# Refining a nanobody against PglB, mutation by mutation

A proline stands out in this site on PglB from Lachnospiraceae. It sits at the end of a largely hydrophobic stretch of loop, where several nanobody side chains gather around its ring. Experimental measurements play no part here: all structures and binding effects are computational predictions.

Target sequence: MERLLILGAGQYGTVAKETAEAMGIFDEINFLDDSSENAVGKIEDIEKLDYSAAFVAIGNPDVRERLSVLIGDRKLATLIHPKALVMPSAVIGAGSIVEAGAIVCSNVTIGRATIVMSNAVVGHDAKVGNYCQLKYSSSIGERTKIPDKTKVECNVVWSE

Starting nanobody (VHH): QVQLQESGGGLVQAGGSLRLSCAASGRTSGLHSTAWFRQTPGKEREFVAAIFSGGDITLYADSVKGRLTISRGNAKNTVSLQMNVLKPDDTAVYYCAASVLGPYDLESYWGQGTQVTVSS

In silico complex, binder last:
């Protein structure tokens, strides 16, 4: 049985849940959240729960880092929508999400717990750091390096 | 585990055609993408074409657009690369690669490669 816990039941939690549902590989998907009635428990309760994988659906990169470290790479889910285009030569770090319509080109490295939103494009051989957020329709130039905890705004082209 | 086996390589004269095939076997549920890469001695491996299981979307390198076509093969879990109007510059070892979705990661697999040689 594959049980996914999504930390954060806000708007991004819904996006993460929909992505995980589309992947079709989880038997149960539940939220943890400190204030939402849609959650099965608080984020701090994760140690008391049985689960196979966890995903941190929280935008703030420092919070996402702290929770990702708590969970550990072996249990961080990597969520890749079936309608995303991820090349076989790309490497996607633990805890990251690649939303529907995003494109991750050849030889790209995406760091830990990084969010790649719909219609974002990461050009070939780019290296995107940990805990980044590439927002809707953003573009990362080929061979470009993006530092950890960088937010690339919607429709922004970032190249070296 | 997933194993990829390329076939269809060989020697052909310039202007000719070849059809490469990539067969995936083993634990193939969750196949996300299959792509062809090529490599000449002394150069880095370069992307050629990809096909994605979500809607059969295809992508091509600019250098091969209009001459090479990636498609699903007739046999289960096969992908073909039709190569037309071949040039000496297309000479390379062609590798099949695939990515497979799992609950924890996206796993990448590579074939052994098949030689394509285009003579003048």
């Amino acid at each position: 049985m594959e049980r996914l816990l999504i930390l954060g039941a806000g708007q991004y939690g819904t996006v993460a849940k929909e992505t995980a549902e589309a992947m079709g590989i989880f038997d149960e998907i539940n939220f943890l959240d400190d204030s939402s009635e849609n959650a099965v428990g608080k984020i701090e309760d994760i140690e008391k729960l049985d689960y196979s994988a966890a995903f941190v659906a929280i935008g703030n990169p420092d919070v996402r880092e702290r929770l990702s470290v708590l969970i550990g790479d072996r249990k961080l889910a990597t969520l890749i929508h079936p309608k995303a285009l991820v090349m076989p030569s790309a490497v996607i770090g633990a805890g990251s999400i690649v939303e529907a319509g995003a494109i991750v080109c050849s030889n790209v490295t995406i760091g830990r717990a990084t969010i790649v939103m719909s219609n974002a494009v990461v050009g070939h051989d780019a290296k995107v750091g940990n805990y980044c957020q590439l927002k809707y329709s953003s573009s990362i130039g080929e061979r470009t390096k993006i530092p950890d905890k960088t937010k690339v705004e919607c429709n922004v082209v970032w190249s070296e | 585990q997933v194993q990829l086996q390329e076939s269809g390589g060989g020697l052909v004269q310039a202007g000719g055609s070849l059809r490469l095939s990539c067969a995936a076997s083993g634990r193939t549920s969750g196949l996300h993408s299959t792509a062809w890469f090529r490599q000449t001695p002394g150069k880095e491996r370069e992307f050629v074409a990809a096909i994605f299981s979500g809607g059969d979307i295809t992508l091509y390198a600019d250098s091969v657009k209009g001459r090479l076509t990636i498609s699903r093969g007739n046999a289960k879990n096969t992908v073909s690369l039709q190569m037309n109007v071949l040039k000496p510059d297309d000479t390379a070892v062609y590798y099949c690669a695939a990515s497979v979705l799992g609950p924890y990661d996206l796993e990448s697999y590579w074939g052994q490669g098949t030689q394509v040689t285009v003579s003048s």

Numbering is sequential along each chain rather than following an antibody scheme. The proline is target P88, and in the starting model binder S33, A35, A97 and S99 surround it. Binder H32 in CDR1 hydrogen-bonds to the backbone of target A84 and V86, while CDR2 covers target L85 to M87. CDR3 reaches a second patch, where binder Y104 meets target E2, S52, A53 and T78.

Each design is built on the current lead, the best sequence so far, and compared with it.

## G102T

After G102T in CDR3, the predicted affinity for the target is higher. The glycine only grazes target M23, I25 and T78, and the threonine stays just as lightly in touch with I25 and T78, so contacts do not explain the gain. Threonine allows fewer backbone conformations than glycine and may steady the loop. This design becomes the current lead.

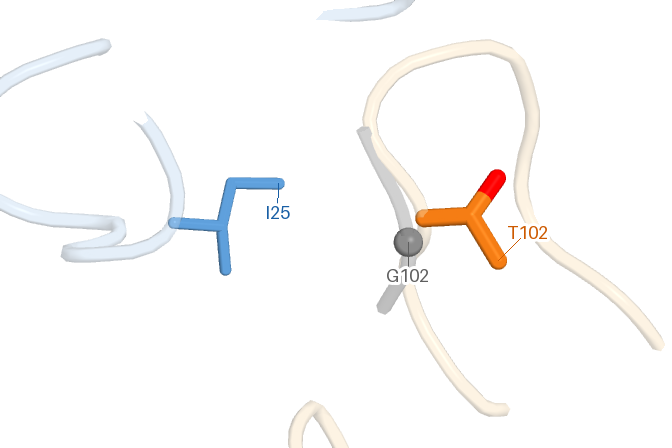
G102T beside target I25, with the old side chain in gray, the new one in orange and target residues in blue. The close-ups each come from a single predicted structure, whose polar contacts are dashed; the text goes by what most predictions agree on, which may be fewer bonds.

## L101T

The next change is L101T, also in CDR3, and the modelled outcome is an improvement in binding. The leucine rests against target M23 and I80. The threonine keeps only I80, while binder L106 picks up target I92. A smaller side chain may let the loop settle differently, which suggests that hydrophobic bulk is not needed here. T101 is carried forward.

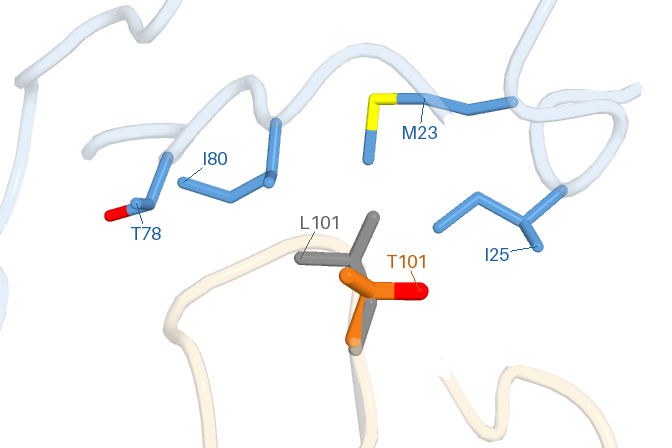
L101T with target M23, I25, T78 and I80.

## F52E + T101D

Predicted binding with F52E + T101D worsens sharply. In the current lead, binder F52 in CDR2 lies across target L85, V86 and M87, and binder T101 touches target I80. The mutant cannot be placed reliably on the target, so there are no new contacts to read.

Both mutations bring a carboxylate to a nonpolar surface, where shedding water is costly. That is a plausible cause, though their shares cannot be separated. Neither is kept.

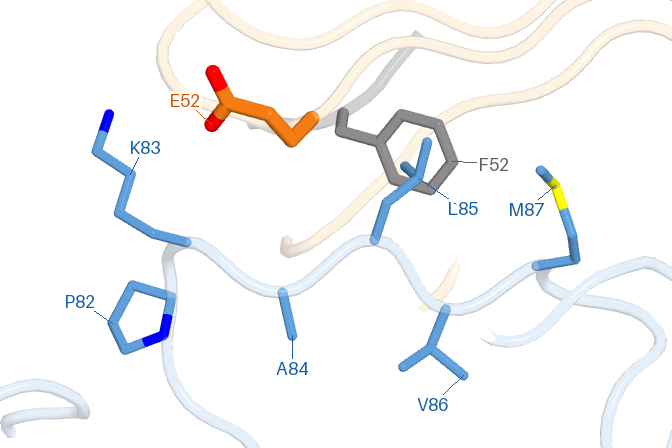
F52E with the target stretch from P82 to M87.

## Y104F

Per the model, Y104F probably leaves recognition of the target intact. This CDR3 tyrosine contacts target A53 and hydrogen-bonds to the backbone of target S52. Phenylalanine lacks the hydroxyl for that bond, but it lies against target S52, A53, R74 and K75 and keeps the main-chain bond to target T78. Nearby, binder P103 loses touch with target E2.

Broader ring contact may offset the missing bond. With no gain, the lead keeps Y104.

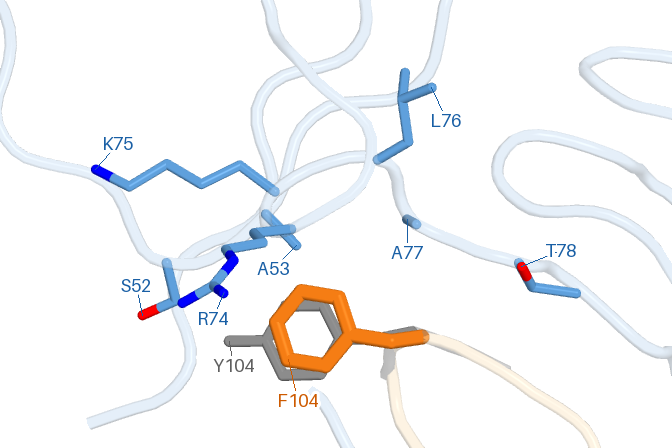
Y104F among target S52, A53 and R74 to T78.

## G54R + Y104L

Following G54R + Y104L, computed affinity decreases relative to the current lead. In CDR2, the glycine only skims target P82 and K83, whereas the arginine leans on P82. The leucine at 104 contacts target A53, R74 and K75 and retains the main-chain bond to T78, but loses the bond to S52.

Phenylalanine tolerates that same loss, so the cost may come from removing the aromatic ring. It could equally come from replacing a flexible glycine with a long cation near target K83. Both mutations are dropped.

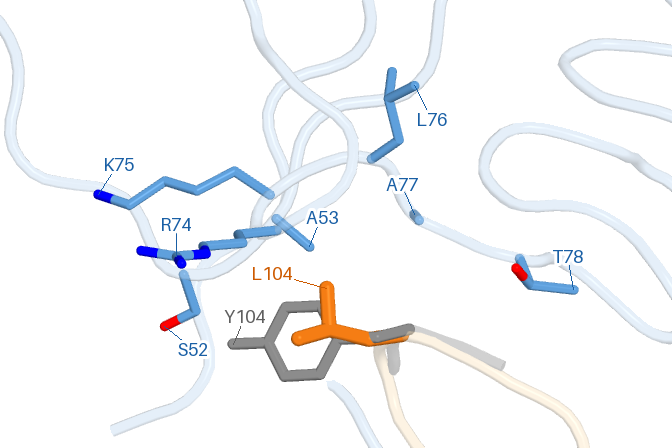
Y104L among target S52, A53 and R74 to T78.

## P103N + D105H

After P103N + D105H in CDR3, the affinity is predicted to be higher. The proline contacts target E2, I25 and F26 and shares a backbone hydrogen bond with T78, while the asparagine makes no lasting contact. Position 105 goes the other way. The aspartate merely brushes target T78, but the histidine hydrogen-bonds to the backbone of target D73 and L76 and rests against R74 and A94.

The surrounding interface shifts too. Binder Y104 trades its earlier bonds to target S52 and T78 for one to E2, and binder T101 leaves target I80. Binder H32 now reaches I80, and binder G54 forms a backbone bond with target P82.

Histidine can donate hydrogen bonds to backbone carbonyls, which a charged aspartate cannot, and removing proline may free the loop to move. The credit belongs to the pair, and both enter the lead.

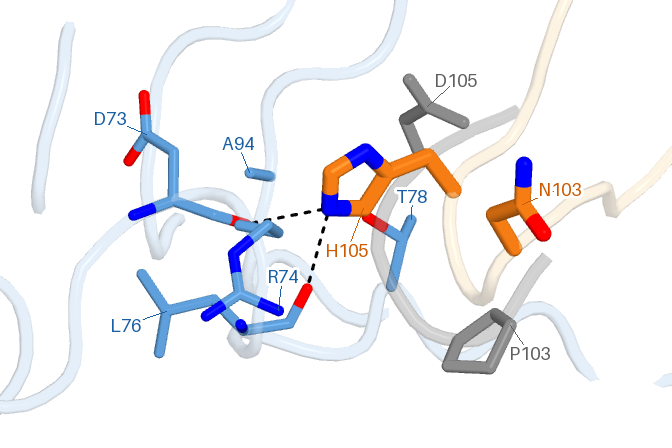
P103N + D105H with target D73, R74, L76, T78 and A94, the old binder laid onto the new pose.

## Y104F with N103 and H105 in place

Y104F is now made in the rearranged loop, and the predicted outcome for binding is essentially no change. Both rings sit against target F26, S52, A53 and A77, and both residues bond backbone to backbone with target T78. The tyrosine's hydrogen bond to target E2 becomes a simple contact with phenylalanine.

In both settings, then, the hydroxyl appears dispensable. The lead stays as it is.

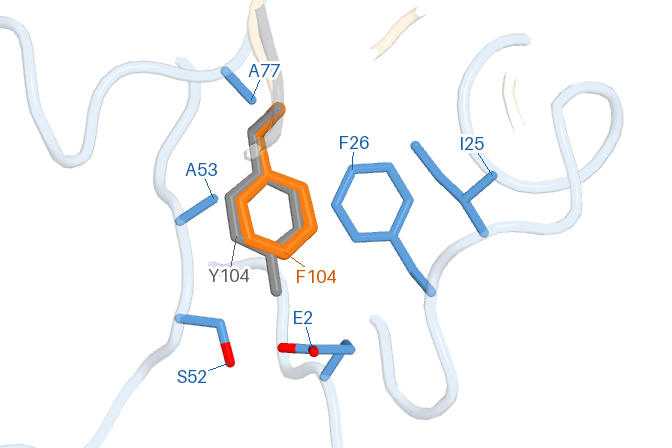
Y104F with target E2, I25, F26, S52, A53 and A77.

## S99Q

Modelled binding with S99Q worsens. Like the serine, the glutamine at this CDR3 position touches target P88. It adds a hydrogen bond to the backbone of target M87, and framework residue F37 of the binder also reaches P88. However, binder H32 and S33 lose their bonds to the backbone of target V86, and H32 no longer rests against that residue.

The longer side chain seems to make its own bond at the expense of CDR1, a reminder to check the neighbors of any new contact. S99 is retained.

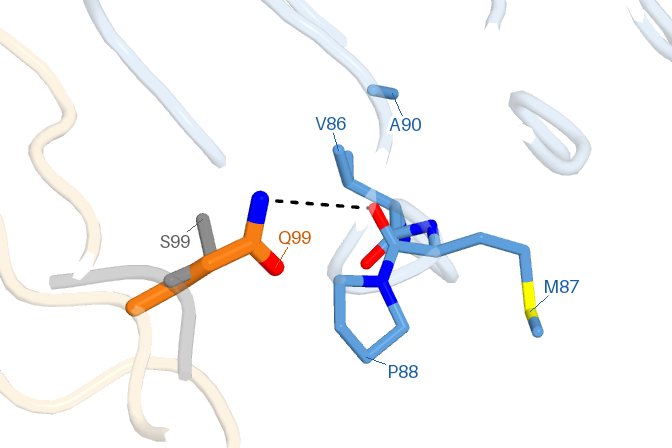
S99Q with target V86, M87, P88 and A90.

## H105G

According to the model, H105G probably impairs recognition of the target severely. The histidine's bonds to target D73 and L76 vanish along with its contacts to R74 and A94, and the glycine only brushes T78. Binder Y104 also loses target E2 and F26, and binder H32 loses P82. A new contact between binder L106 and target V86 does not make up for this.

This single mutation shows that the lead depends on H105, probably both as an anchor and as a brace for the loop. The histidine stays.

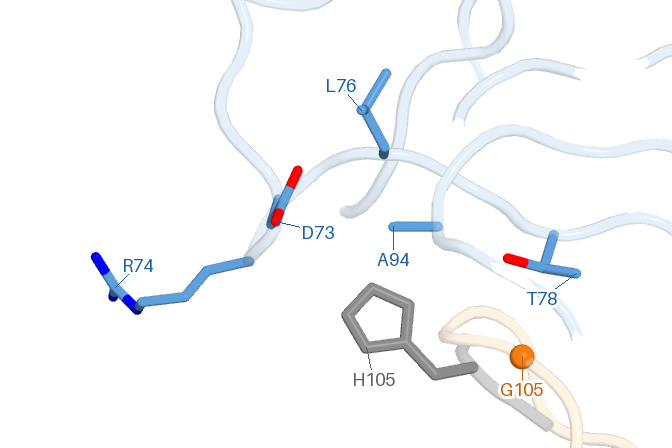
H105G with target D73, R74, L76, T78 and A94.

## S99Q + Y104F

With S99Q + Y104F, the expected affinity decreases against the current lead. The contacts repeat those of the single mutants. Binder F104 keeps the ring contacts and gives up the hydrogen bond to target E2. Binder Q99 bonds to target M87, while H32 and S33 again lose their hold on target V86.

Since Y104F alone is neutral and S99Q alone is unfavorable, the glutamine is the likely cause. The pair is set aside.

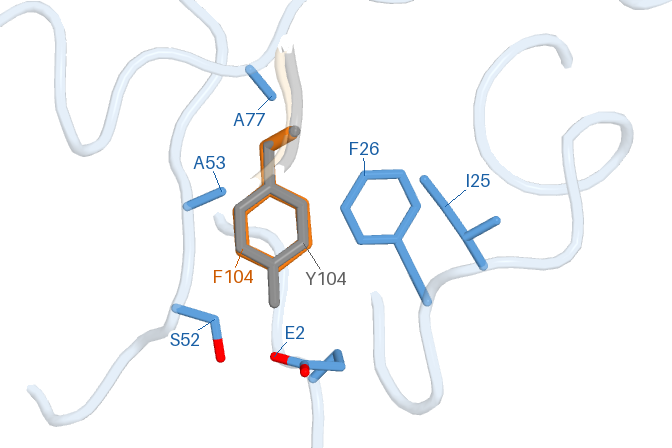
Y104F with target E2, I25, F26, S52, A53 and A77.

## T34F

After T34F in CDR1, the computed affinity is lower. Threonine and phenylalanine alike make only glancing contact with target P88, and the one addition is a bond from the backbone of binder G54 to target K83. The contacts do not account for the decline. This position probably faces into the nanobody, where a large ring could disturb the support for CDR1. The lead keeps T34.

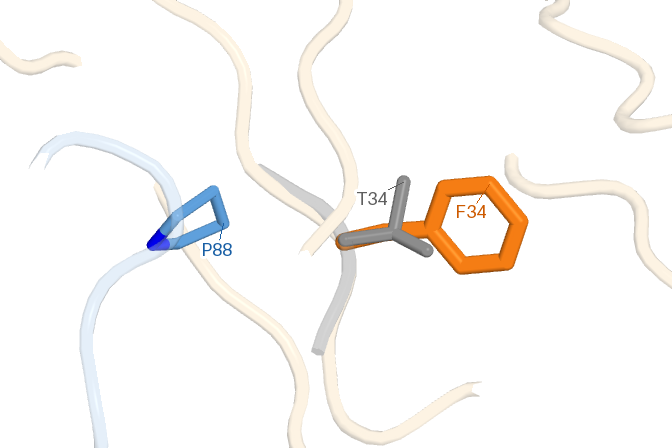
T34F near target P88.

## H32Y

CDR1 next receives H32Y, and the predicted outcome is a steep decline in binding. Locally, little seems amiss. The tyrosine keeps the histidine's contacts with target I80, P82 and V86 and its bonds to the backbone of A84 and V86. It no longer rests against A84, but adds a bond to the backbone of L85.

The losses lie mostly next door: binder S33 lets go of target V86 and P88, and binder A50 of target M87. The larger ring may push its neighbors off the target loop. H32 remains.

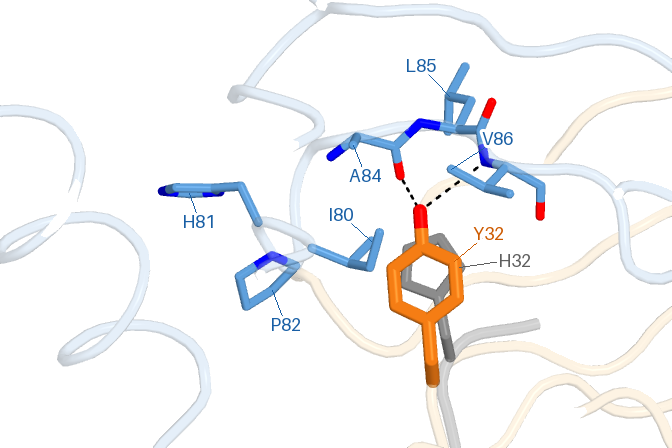
H32Y with target I80, H81, P82 and A84 to V86.

## A97F

Binding with A97F is predicted to improve. The alanine at the base of CDR3 hardly reaches target P88 in the current lead, whereas the phenylalanine sits against it. Binder F37 joins it there, and binder L59 gains target M87. In exchange, binder H32 loses side-chain contact with target P82 and V86, and binder S33 loses its bond to V86.

Aromatic faces pair well with proline rings, and filling this gap apparently outweighs the losses. F97 joins the lead.

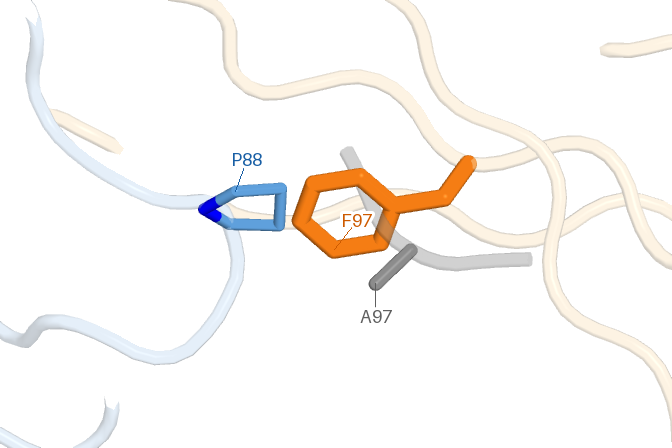
A97F beside target P88.

## A35I + G55H

Per the model, A35I + G55H probably weakens recognition of the target greatly. In CDR1, the isoleucine presses against target P88, which the alanine only skims. In CDR2, the glycine lies just within reach of target K83, and the histidine finds no stable partner.

Binder S33 gains target V86 and M87, and binder R27 gains target E2. Yet binder F37 loses P88, and H32 loses its bonds to target A84 and V86. Isoleucine may crowd a space already occupied by F97, although the loss of glycine at 55 could also be responsible. Neither mutation is adopted.

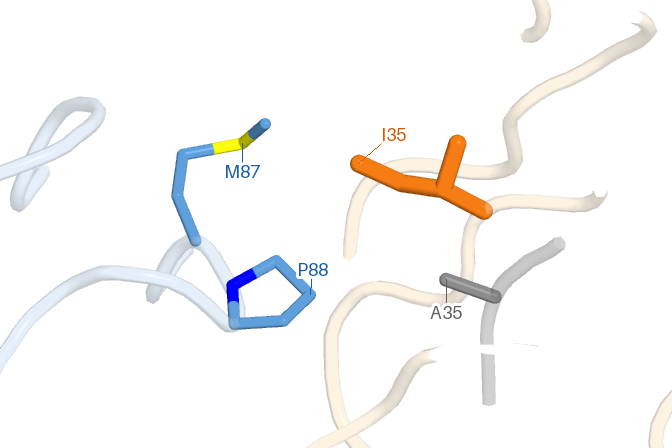
A35I with target M87 and P88.

## F97Y

Following F97Y, predicted affinity decreases steeply from that of the current lead. The phenylalanine sits against target P88, but with tyrosine the model finds no dependable binding arrangement. The only chemical difference is a hydroxyl, which may lack room or a hydrogen-bond partner in this nonpolar spot. Thus the same group that is optional at 104 is poorly tolerated at 97, and F97 stays.

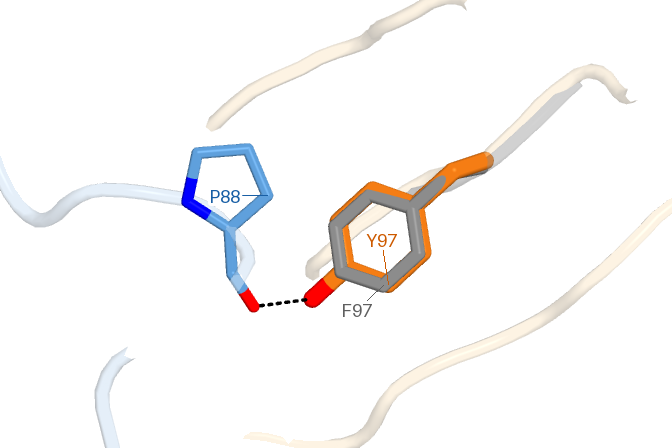
F97Y beside target P88.

## G30R

After G30R in CDR1, the modelled affinity is much lower. The glycine has only a slight contact with target I25, and the arginine variant yields no trustworthy complex to inspect. Glycine may permit a backbone shape or a close approach that a long, charged side chain prevents. The lead is unchanged.

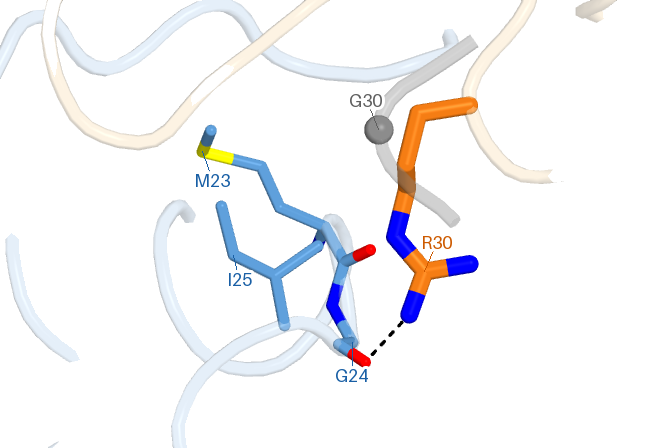
G30R near target M23, G24 and I25.

## The final design

The best design combines A97F, L101T, G102T, P103N and D105H, all in CDR3. It is predicted to bind far better than the starting nanobody, and its interface is modelled with confidence.

Final sequence: QVQLQESGGGLVQAGGSLRLSCAASGRTSGLHSTAWFRQTPGKEREFVAAIFSGGDITLYADSVKGRLTISRGNAKNTVSLQMNVLKPDDTAVYYCFASVTTNYHLESYWGQGTQVTVSS

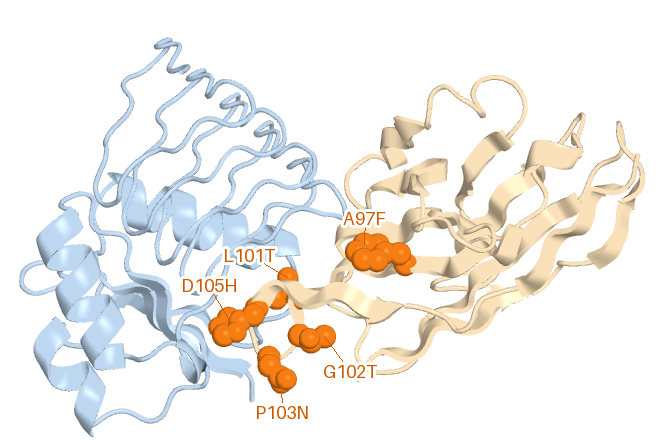
The whole final complex, with the target in pale blue, the binder in pale orange and side chains that differ from the start as orange spheres.

## What this target wants from a binder

Along the target loop from I80 to P88, the predictions favor close-fitting nonpolar side chains supported by hydrogen bonds to the backbone. Binder F97 and F37 meet P88, while F52, I57 and L59 cover L85 to M87. Histidine at binder position 32 bonds to target A84 and V86, and the backbone of binder G54 bonds to target P82.

At the second patch, they favor histidine at 105, paired with N103, to reach the backbone of target D73 and L76. At 104, either tyrosine or phenylalanine suits the surface formed by target F26, S52, A53 and A77. Threonine is preferred over the starting residues at 101 and 102, with T101 ending up against target M23 and I25.

The predictions disfavor tyrosine at 32 or 97, glycine at 105, and the larger replacements tried at 30, 34 and 99. Acidic residues at 52 and 101, G54R + Y104L, and A35I + G55H also fare poorly, though only as pairs. Throughout, an added contact is no guarantee of better predicted binding, especially when it displaces CDR1 from the target backbone.